Side-chain changes in a minibinder for a thioredoxin family protein

The starting design is a 64-residue minibinder that lays strands and loops against the loops of a thioredoxin family protein from a Chloroflexota bacterium.

Target: MRVELLWSAGCPHAREARALVDEVARALRLSPRVAEIAVEDEAAGRRLCFPGSPTIRVDGVDVEPGWEPCSDCTPRCRVYSTPAGLSGLPERGWVERALRSAAP

Starting binder: GKKKVLLKFKNRVVEAIEEDGKYYFDFDNKKMAFELPSESKHSLYLKSKEKNYPYRFYFEIISR

Modelled complex:
């Protein structure tokens, strides 16, 4: 399986998002191929349908339940609506579900 | 007491509370501040009190 971590300079949490992926993959005994992709401008944001930093995709699918594509894809910091409240990171459970679903 | 507004963000209703002419709501265990806009549907780049990150919120004010 392939995991993509999309991020923008000036936004926090890219390292934390990577650590979250690595931790969950380790707990599930999976070895995903992780690509870290810097989104530097609006053109890249549109090309990648980038809803904000950080974004985690498993086999091309965003881990946030009910995620919506960007209408303005300019690089920016992403807000997640999690069960615990508004956050700059996705829930661990979303990452876990995505990796389990993609596992052979 | 303090003035309140309700914001709709995706499927969540968020309470923002007025203090000293600004409204505050919780984000990432921090307070985000904004000035109450005149329009009900709005998008803002907001900064936390503690960090200067450009978060973009799309929200609707559902009570004033």
């Amino acid at each position: 399986m392939r995991v993509e971590l999309l991020w923008s300079a000036g936004c926090p949490h890219a390292r934390e998002a990577r650590a979250l992926v690595d931790e969950v993959a380790r707990a599930l005994r999976l070895s995903p191929r992780v690509a870290e992709i810097a989104v530097e401008d609006e053109a890249a944001g549109r090309r990648l349908c980038f809803p904000g930093s950080p974004t985690i995709r498993v086999d091309g699918v965003d881990v946030e339940p009910g995620w919506e594509p960007c209408s303005d894809c300019t690089p920016r910091c992403r807000v997640y609506s999690t069960p615990a409240g508004l956050s700059g990171l996705p829930e661990r459970g979303w990452v876990e579900r995505a990796l389990r679903s993609a596992a052979p | 007491g303090k003035k309140k507004v309700l914001l709709k963000f995706k499927n969540r209703v968020v309470e923002a509370i007025e203090e000293d002419g600004k409204y505050y709501f919780d984000f990432d265990n921090k307070k985000m501040a904004f000035e109450l806009p005149s329009e009900s549907k709005h998008s803002l780049y907001l900064k936390s009190k503690e960090k200067n990150y450009p978060y973009r919120f799309y929200f609707e004010i559902i009570s004033r």

Binder F9, F27 and F57 gather around target V79 and L86, while binder Y53, P54 and Y55 cover target P12 and C77. Binder K10, R12, D28 and R56 supply polar contacts. All structures and binding effects here are computed, and none has been tested experimentally. Each mutant carries substitutions in the binder and is compared with the baseline, the best design so far.

Mutant 1 is R56→K/F57→E. R56 forms a salt bridge with target D72 but lies near the like-charged target R76, and F57 contacts target V79 and L86. What happens to binding?

Result: A predicted loss, with no reliable binding mode. Placing glutamate against hydrophobic side chains is a plausible cost.

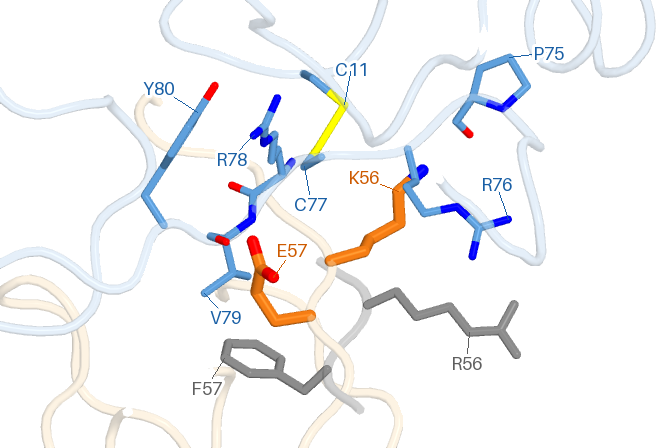
R56→K/F57→E overlaid on the baseline pose near target R76 and V79, with old side chains gray, new ones orange and target residues blue. In every panel, a dashed line is a polar contact in that particular model; the text follows the consensus of the predictions, so the two can differ.

Mutant 2 is K10→M/P54→Q. K10 pairs with target E64, and P54 rests on target C77, sharing a backbone hydrogen bond. How does it fare?

Result: Predicted affinity is lower, and the binder's placement is uncertain. Methionine cannot form the salt bridge, and losing proline may loosen the loop.

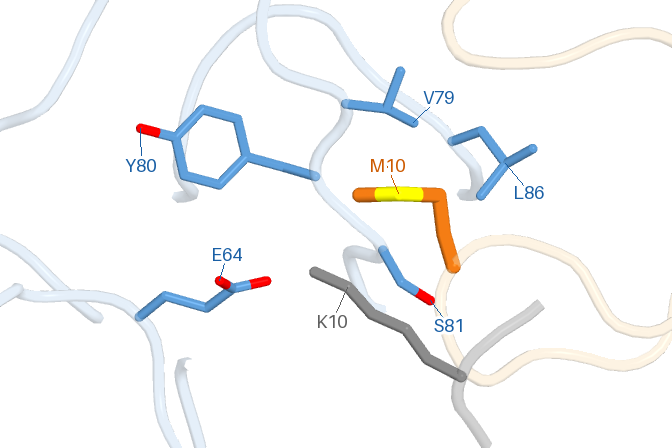
K10→M overlaid on the baseline pose near target E64.

Mutant 3 is K10→E/R12→L/F25→Y. K10 again starts paired with target E64, R12 hydrogen-bonds to target S81 and T82, and F25 touches target L86. What follows?

Result: A predicted loss, without a dependable pose. Glutamate could repel target E64, and leucine's side chain cannot hydrogen-bond.

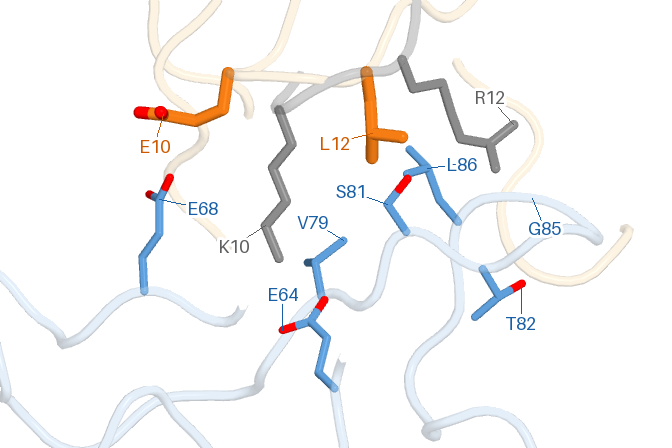
R12→L and K10→E overlaid on the baseline pose near target E64, S81 and T82.

Mutant 4 is F9→Y/L44→V/Y53→R/Y55→M. F9 meets target V79, S81 and L86, and L44 has no consistent contact. Y53 touches target C11 and P12, and Y55 spans target P12 and C77 through V79. What is the effect?

Result: Predicted affinity falls, and no clear pose emerges. Losing both rings over target P12 may be responsible.

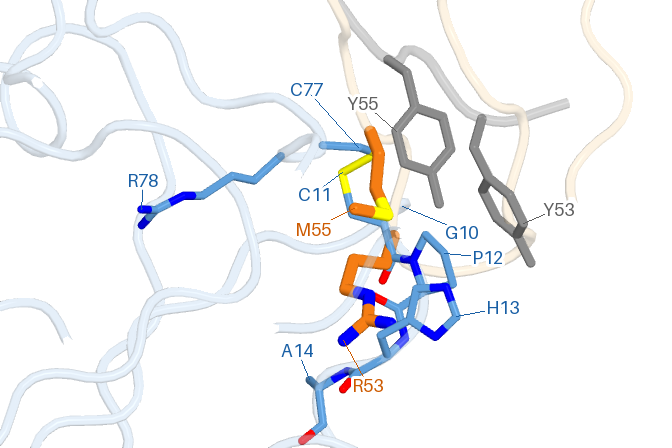
Y55→M and Y53→R overlaid on the baseline pose near target P12 and C77.

Mutant 5 is Y55→F/R56→K. Y55 lies across target P12 and C77 through V79, while R56 pairs with target D72. How do these conservative substitutions compare?

Result: They give a predicted loss and an uncertain binding mode. The missing hydroxyl or the altered basic side chain could matter, but the contacts do not settle it.

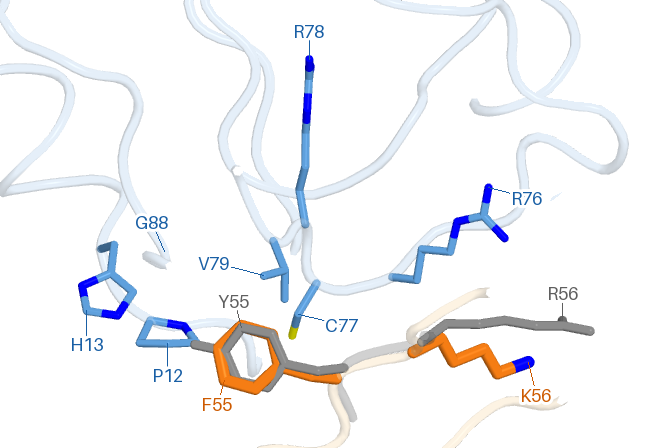
Y55→F/R56→K near target P12, R76 and C77.

Mutant 6 is F25→Y/F27→H/D28→T/R56→Y. Both phenylalanines touch target L86, D28 hydrogen-bonds to target H13 and S87, and R56 sits by target D72 and R76. What is expected?

Result: Predicted affinity is lower, with no trustworthy pose. More polar rings may suit target L86 poorly, and threonine may not reproduce aspartate's bonds.

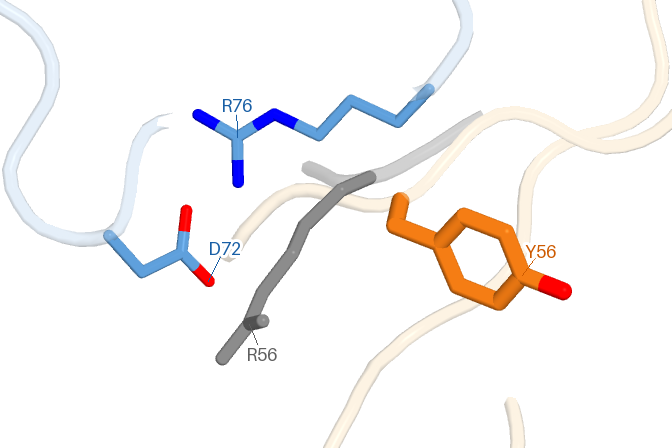
R56→Y near target D72 and R76.

Mutant 7 is F9→K/F57→R. Both original rings lie against target V79 and L86. What does adding charge here do?

Result: It brings a predicted loss, leaving the pose unresolved. Burying charges against this nonpolar patch is probably costly.

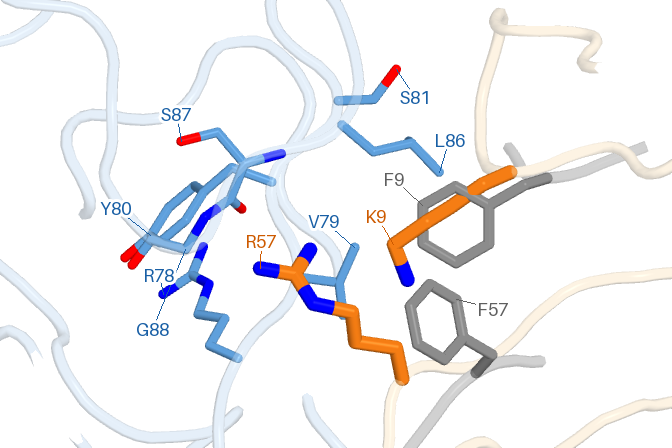
F9→K/F57→R overlaid on the baseline pose near target V79 and L86.

Mutant 8 is R56→E/F57→M. R56 sits between attraction to target D72 and repulsion from target R76, and F57 contacts target V79 and L86. Which way does binding move?

Result: A predicted gain makes this the baseline. E56 only grazes target V79, while M57 stays against it. Binder Y55 reaches target G88 and binder F59 reaches target L86, though binder F25 slips off that leucine and binder P54 loses its backbone bond. Relieving repulsion while keeping position 57 hydrophobic may explain the gain.

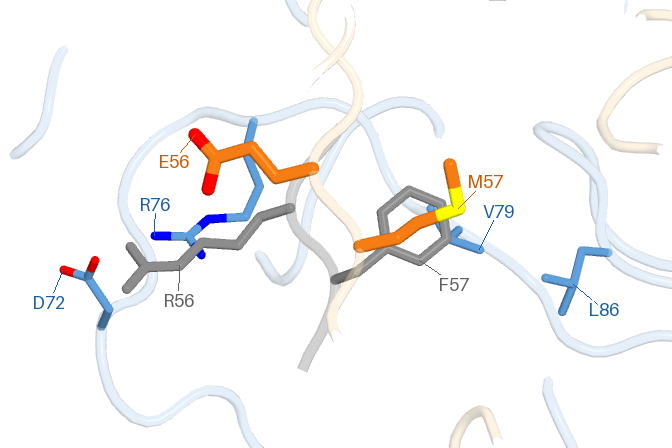
R56→E/F57→M near target D72, R76, V79 and L86.

Mutant 9 is R12→Q/L46→I/Y53→K/E56→S. R12 hydrogen-bonds to target S81 and T82, and L46 has no regular contact. Y53 touches target P12, and E56 brushes target V79. What results?

Result: A large predicted loss, with no credible pose. Removing the ring from target P12 is one possible cause among several.

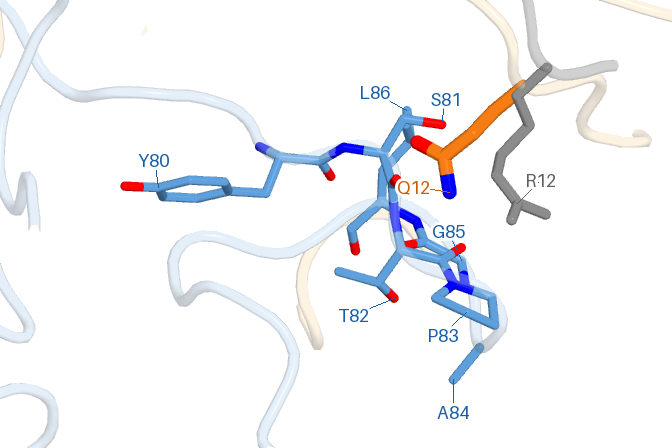
R12→Q overlaid on the baseline pose near target S81 and T82.

Mutant 10 is R12→Q/G21→D/E50→D. Besides its bonds to target S81 and T82, R12 touches target P83, G85 and L86. G21 and E50 make no lasting contact. How does this combination fare?

Result: Predicted affinity is much higher, and this becomes the baseline. Q12 keeps the bond to target S81 and the contact with target G85. Binder F27 reaches target G88, and binder D28 bonds to target S87. A shorter polar side chain may let the binder settle against this loop, though the aspartates could contribute indirectly. Mutant 9 shares R12→Q, so its loss probably involves its other substitutions.

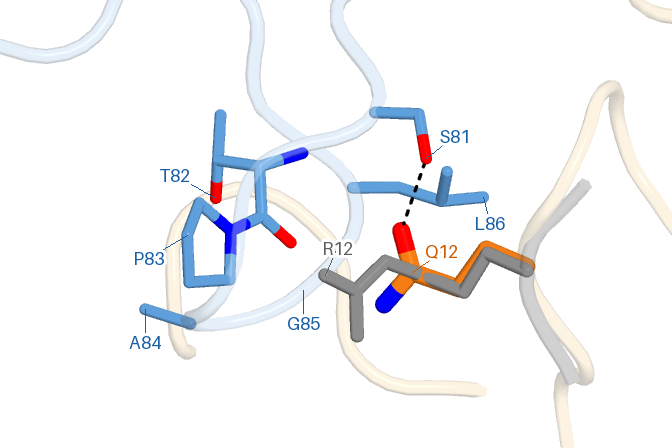
R12→Q near target S81, G85 and L86.

Mutant 11 is F27→L/Y55→I. F27 covers target V79 and L86 through G88, and Y55 touches target P12, C77, V79 and G88. What do aliphatic replacements do?

Result: Predicted affinity drops sharply. L27 misses target G88, I55 retains only target V79, and binder D28 loses its bond to target H13. Hydrophobicity alone seems insufficient without the reach of the rings.

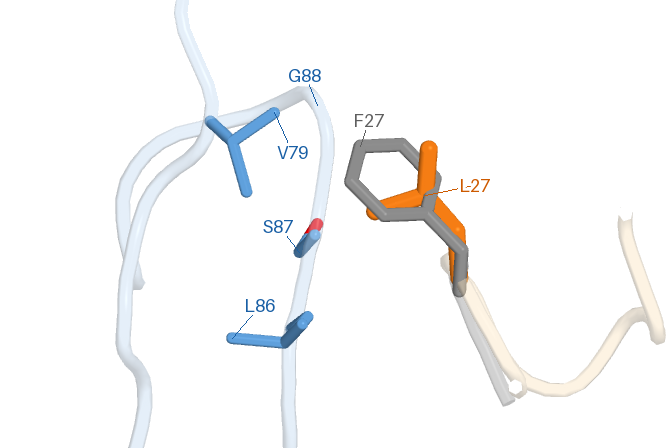
F27→L near target V79, L86 and G88.

Mutant 12 is K10→G/K31→S/N52→D/M57→F. K10 pairs with target E64, bonds to target V79's backbone and touches target S81. K31 makes no stable contact, N52 skims target P12, and M57 meets target V79. What is the outcome?

Result: A large predicted loss. F57 still meets target V79, but G10, S31 and D52 have no persistent contacts. Losing the lysine's interactions at position 10 is the likeliest cause.

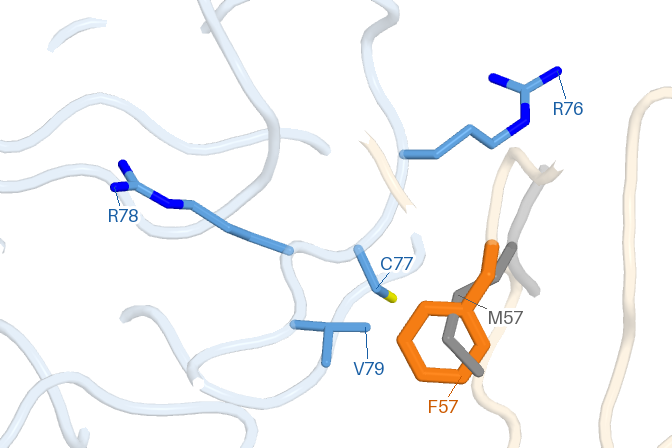
M57→F near target V79, with the baseline binder overlaid on the new pose.

Mutant 13 is E15→P/D20→G/P37→I/F59→L. Of these residues, only F59 consistently touches the target, at L86. How does binding respond?

Result: Predicted affinity is higher, so these substitutions join the baseline. None of the new residues holds a contact, and binder K10 loses its bond to target V79's backbone. The contacts do not explain the gain, which might arise within the binder's fold.

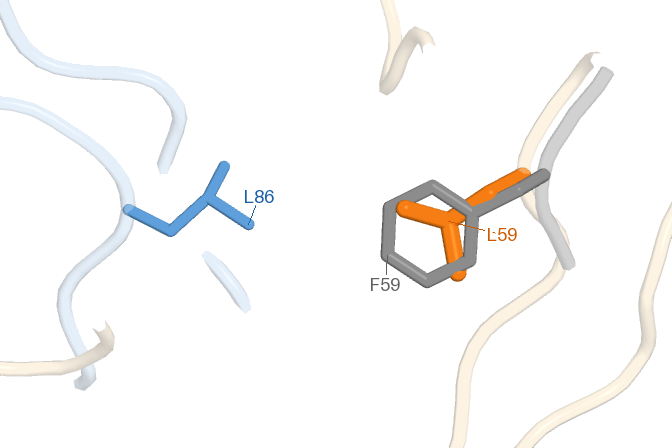
F59→L near target L86.

Mutant 14 is Y53→F/Y55→E. Both tyrosines touch target P12, and Y55 also reaches target C77, R78 and G88. What changes?

Result: Predicted affinity is much lower. F53 shifts to target H13. E55 touches target C77 and V79 and bonds to that histidine, while binder D28 loses its own bond to it. Both substituted residues leave target P12, and the new bond apparently cannot compensate.

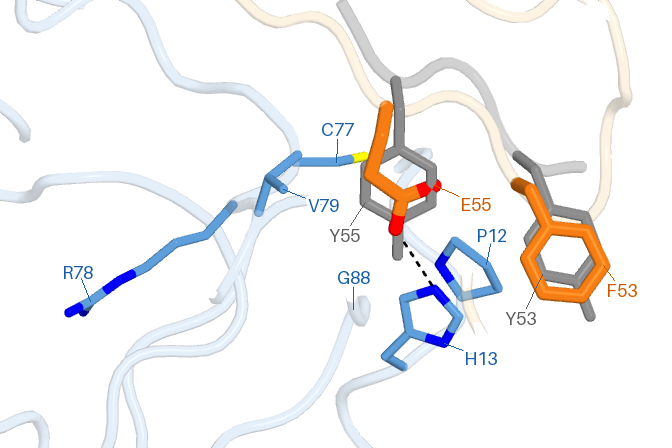
Y53→F/Y55→E near target P12, H13 and C77.

Mutant 15 is D28→L/N29→Q. D28 hydrogen-bonds to target H13, S87 and the backbones of target L86 and G88, while N29 just reaches target A84. How does it compare?

Result: A predicted loss. L28 rests against target H13 and S87, but of its hydrogen bonds only the backbone link to target L86 survives. Q29 remains marginal. Binder Y55 now bonds to target H13, yet this likely falls short of replacing the carboxylate.

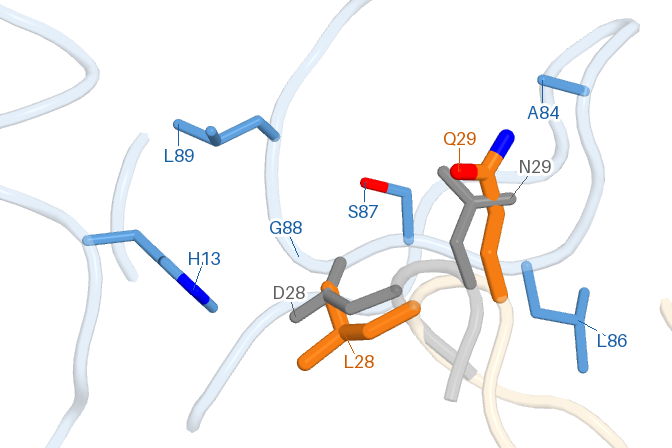
D28→L/N29→Q near target H13, A84 and S87.

Mutant 16 is F9→Y/K10→L/P54→Y. F9 contacts target V79 and L86, K10 meets target E64 and S81, and P54 rests on target C77. What happens?

Result: The predicted loss is large. Y9 preserves the ring's contacts, but L10 keeps only target S81, and Y54 merely grazes target G10, P12 and C77. The missing salt bridge and looser loop packing probably both matter.

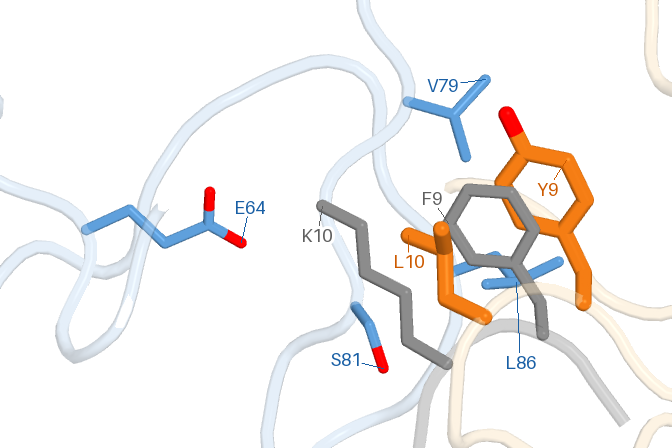
F9→Y and K10→L near target E64, V79 and L86.

The best design is mutant 13, which also carries the substitutions of mutants 8 and 10. Its predicted affinity is much higher than the starting design's, and its interface is modeled with confidence.

Final binder: GKKKVLLKFKNQVVPAIEEGDKYYFDFDNKKMAFELISESKHSLYLKSKDKNYPYEMYLEIISR

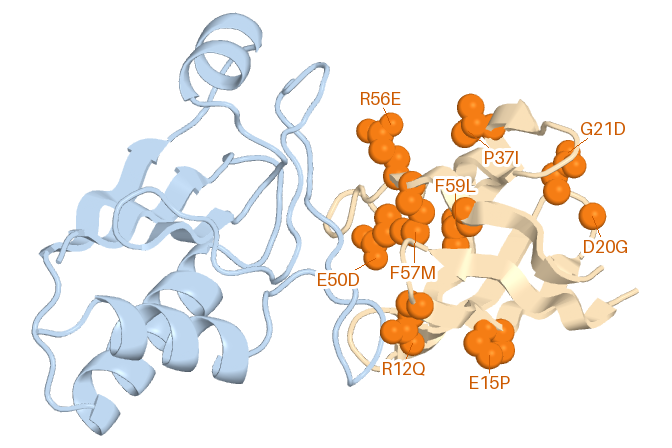
The final complex, with the target pale blue, the binder pale orange and side chains that differ from the start as orange spheres.

No substitution is tested alone, so individual preferences are inferences. The predictions favor hydrophobic cover for target V79 and L86, supplied by binder F9, V14, F25, F27 and M57. Over target P12 and C77 they favor binder Y53, P54 and Y55, and every mutant altering these shows a predicted loss. The polar positions call for lysine at binder 10 to pair with target E64, glutamine at 12 for target S81, and aspartate at 28 for target H13, S87 and G88. Glutamate at binder 56 is favored alongside M57, despite sacrificing the salt bridge to target D72. The predictions argue against charges at binder 9 or 57, replacing the rings at 27 and 55, and removing the charges at 10 and 28.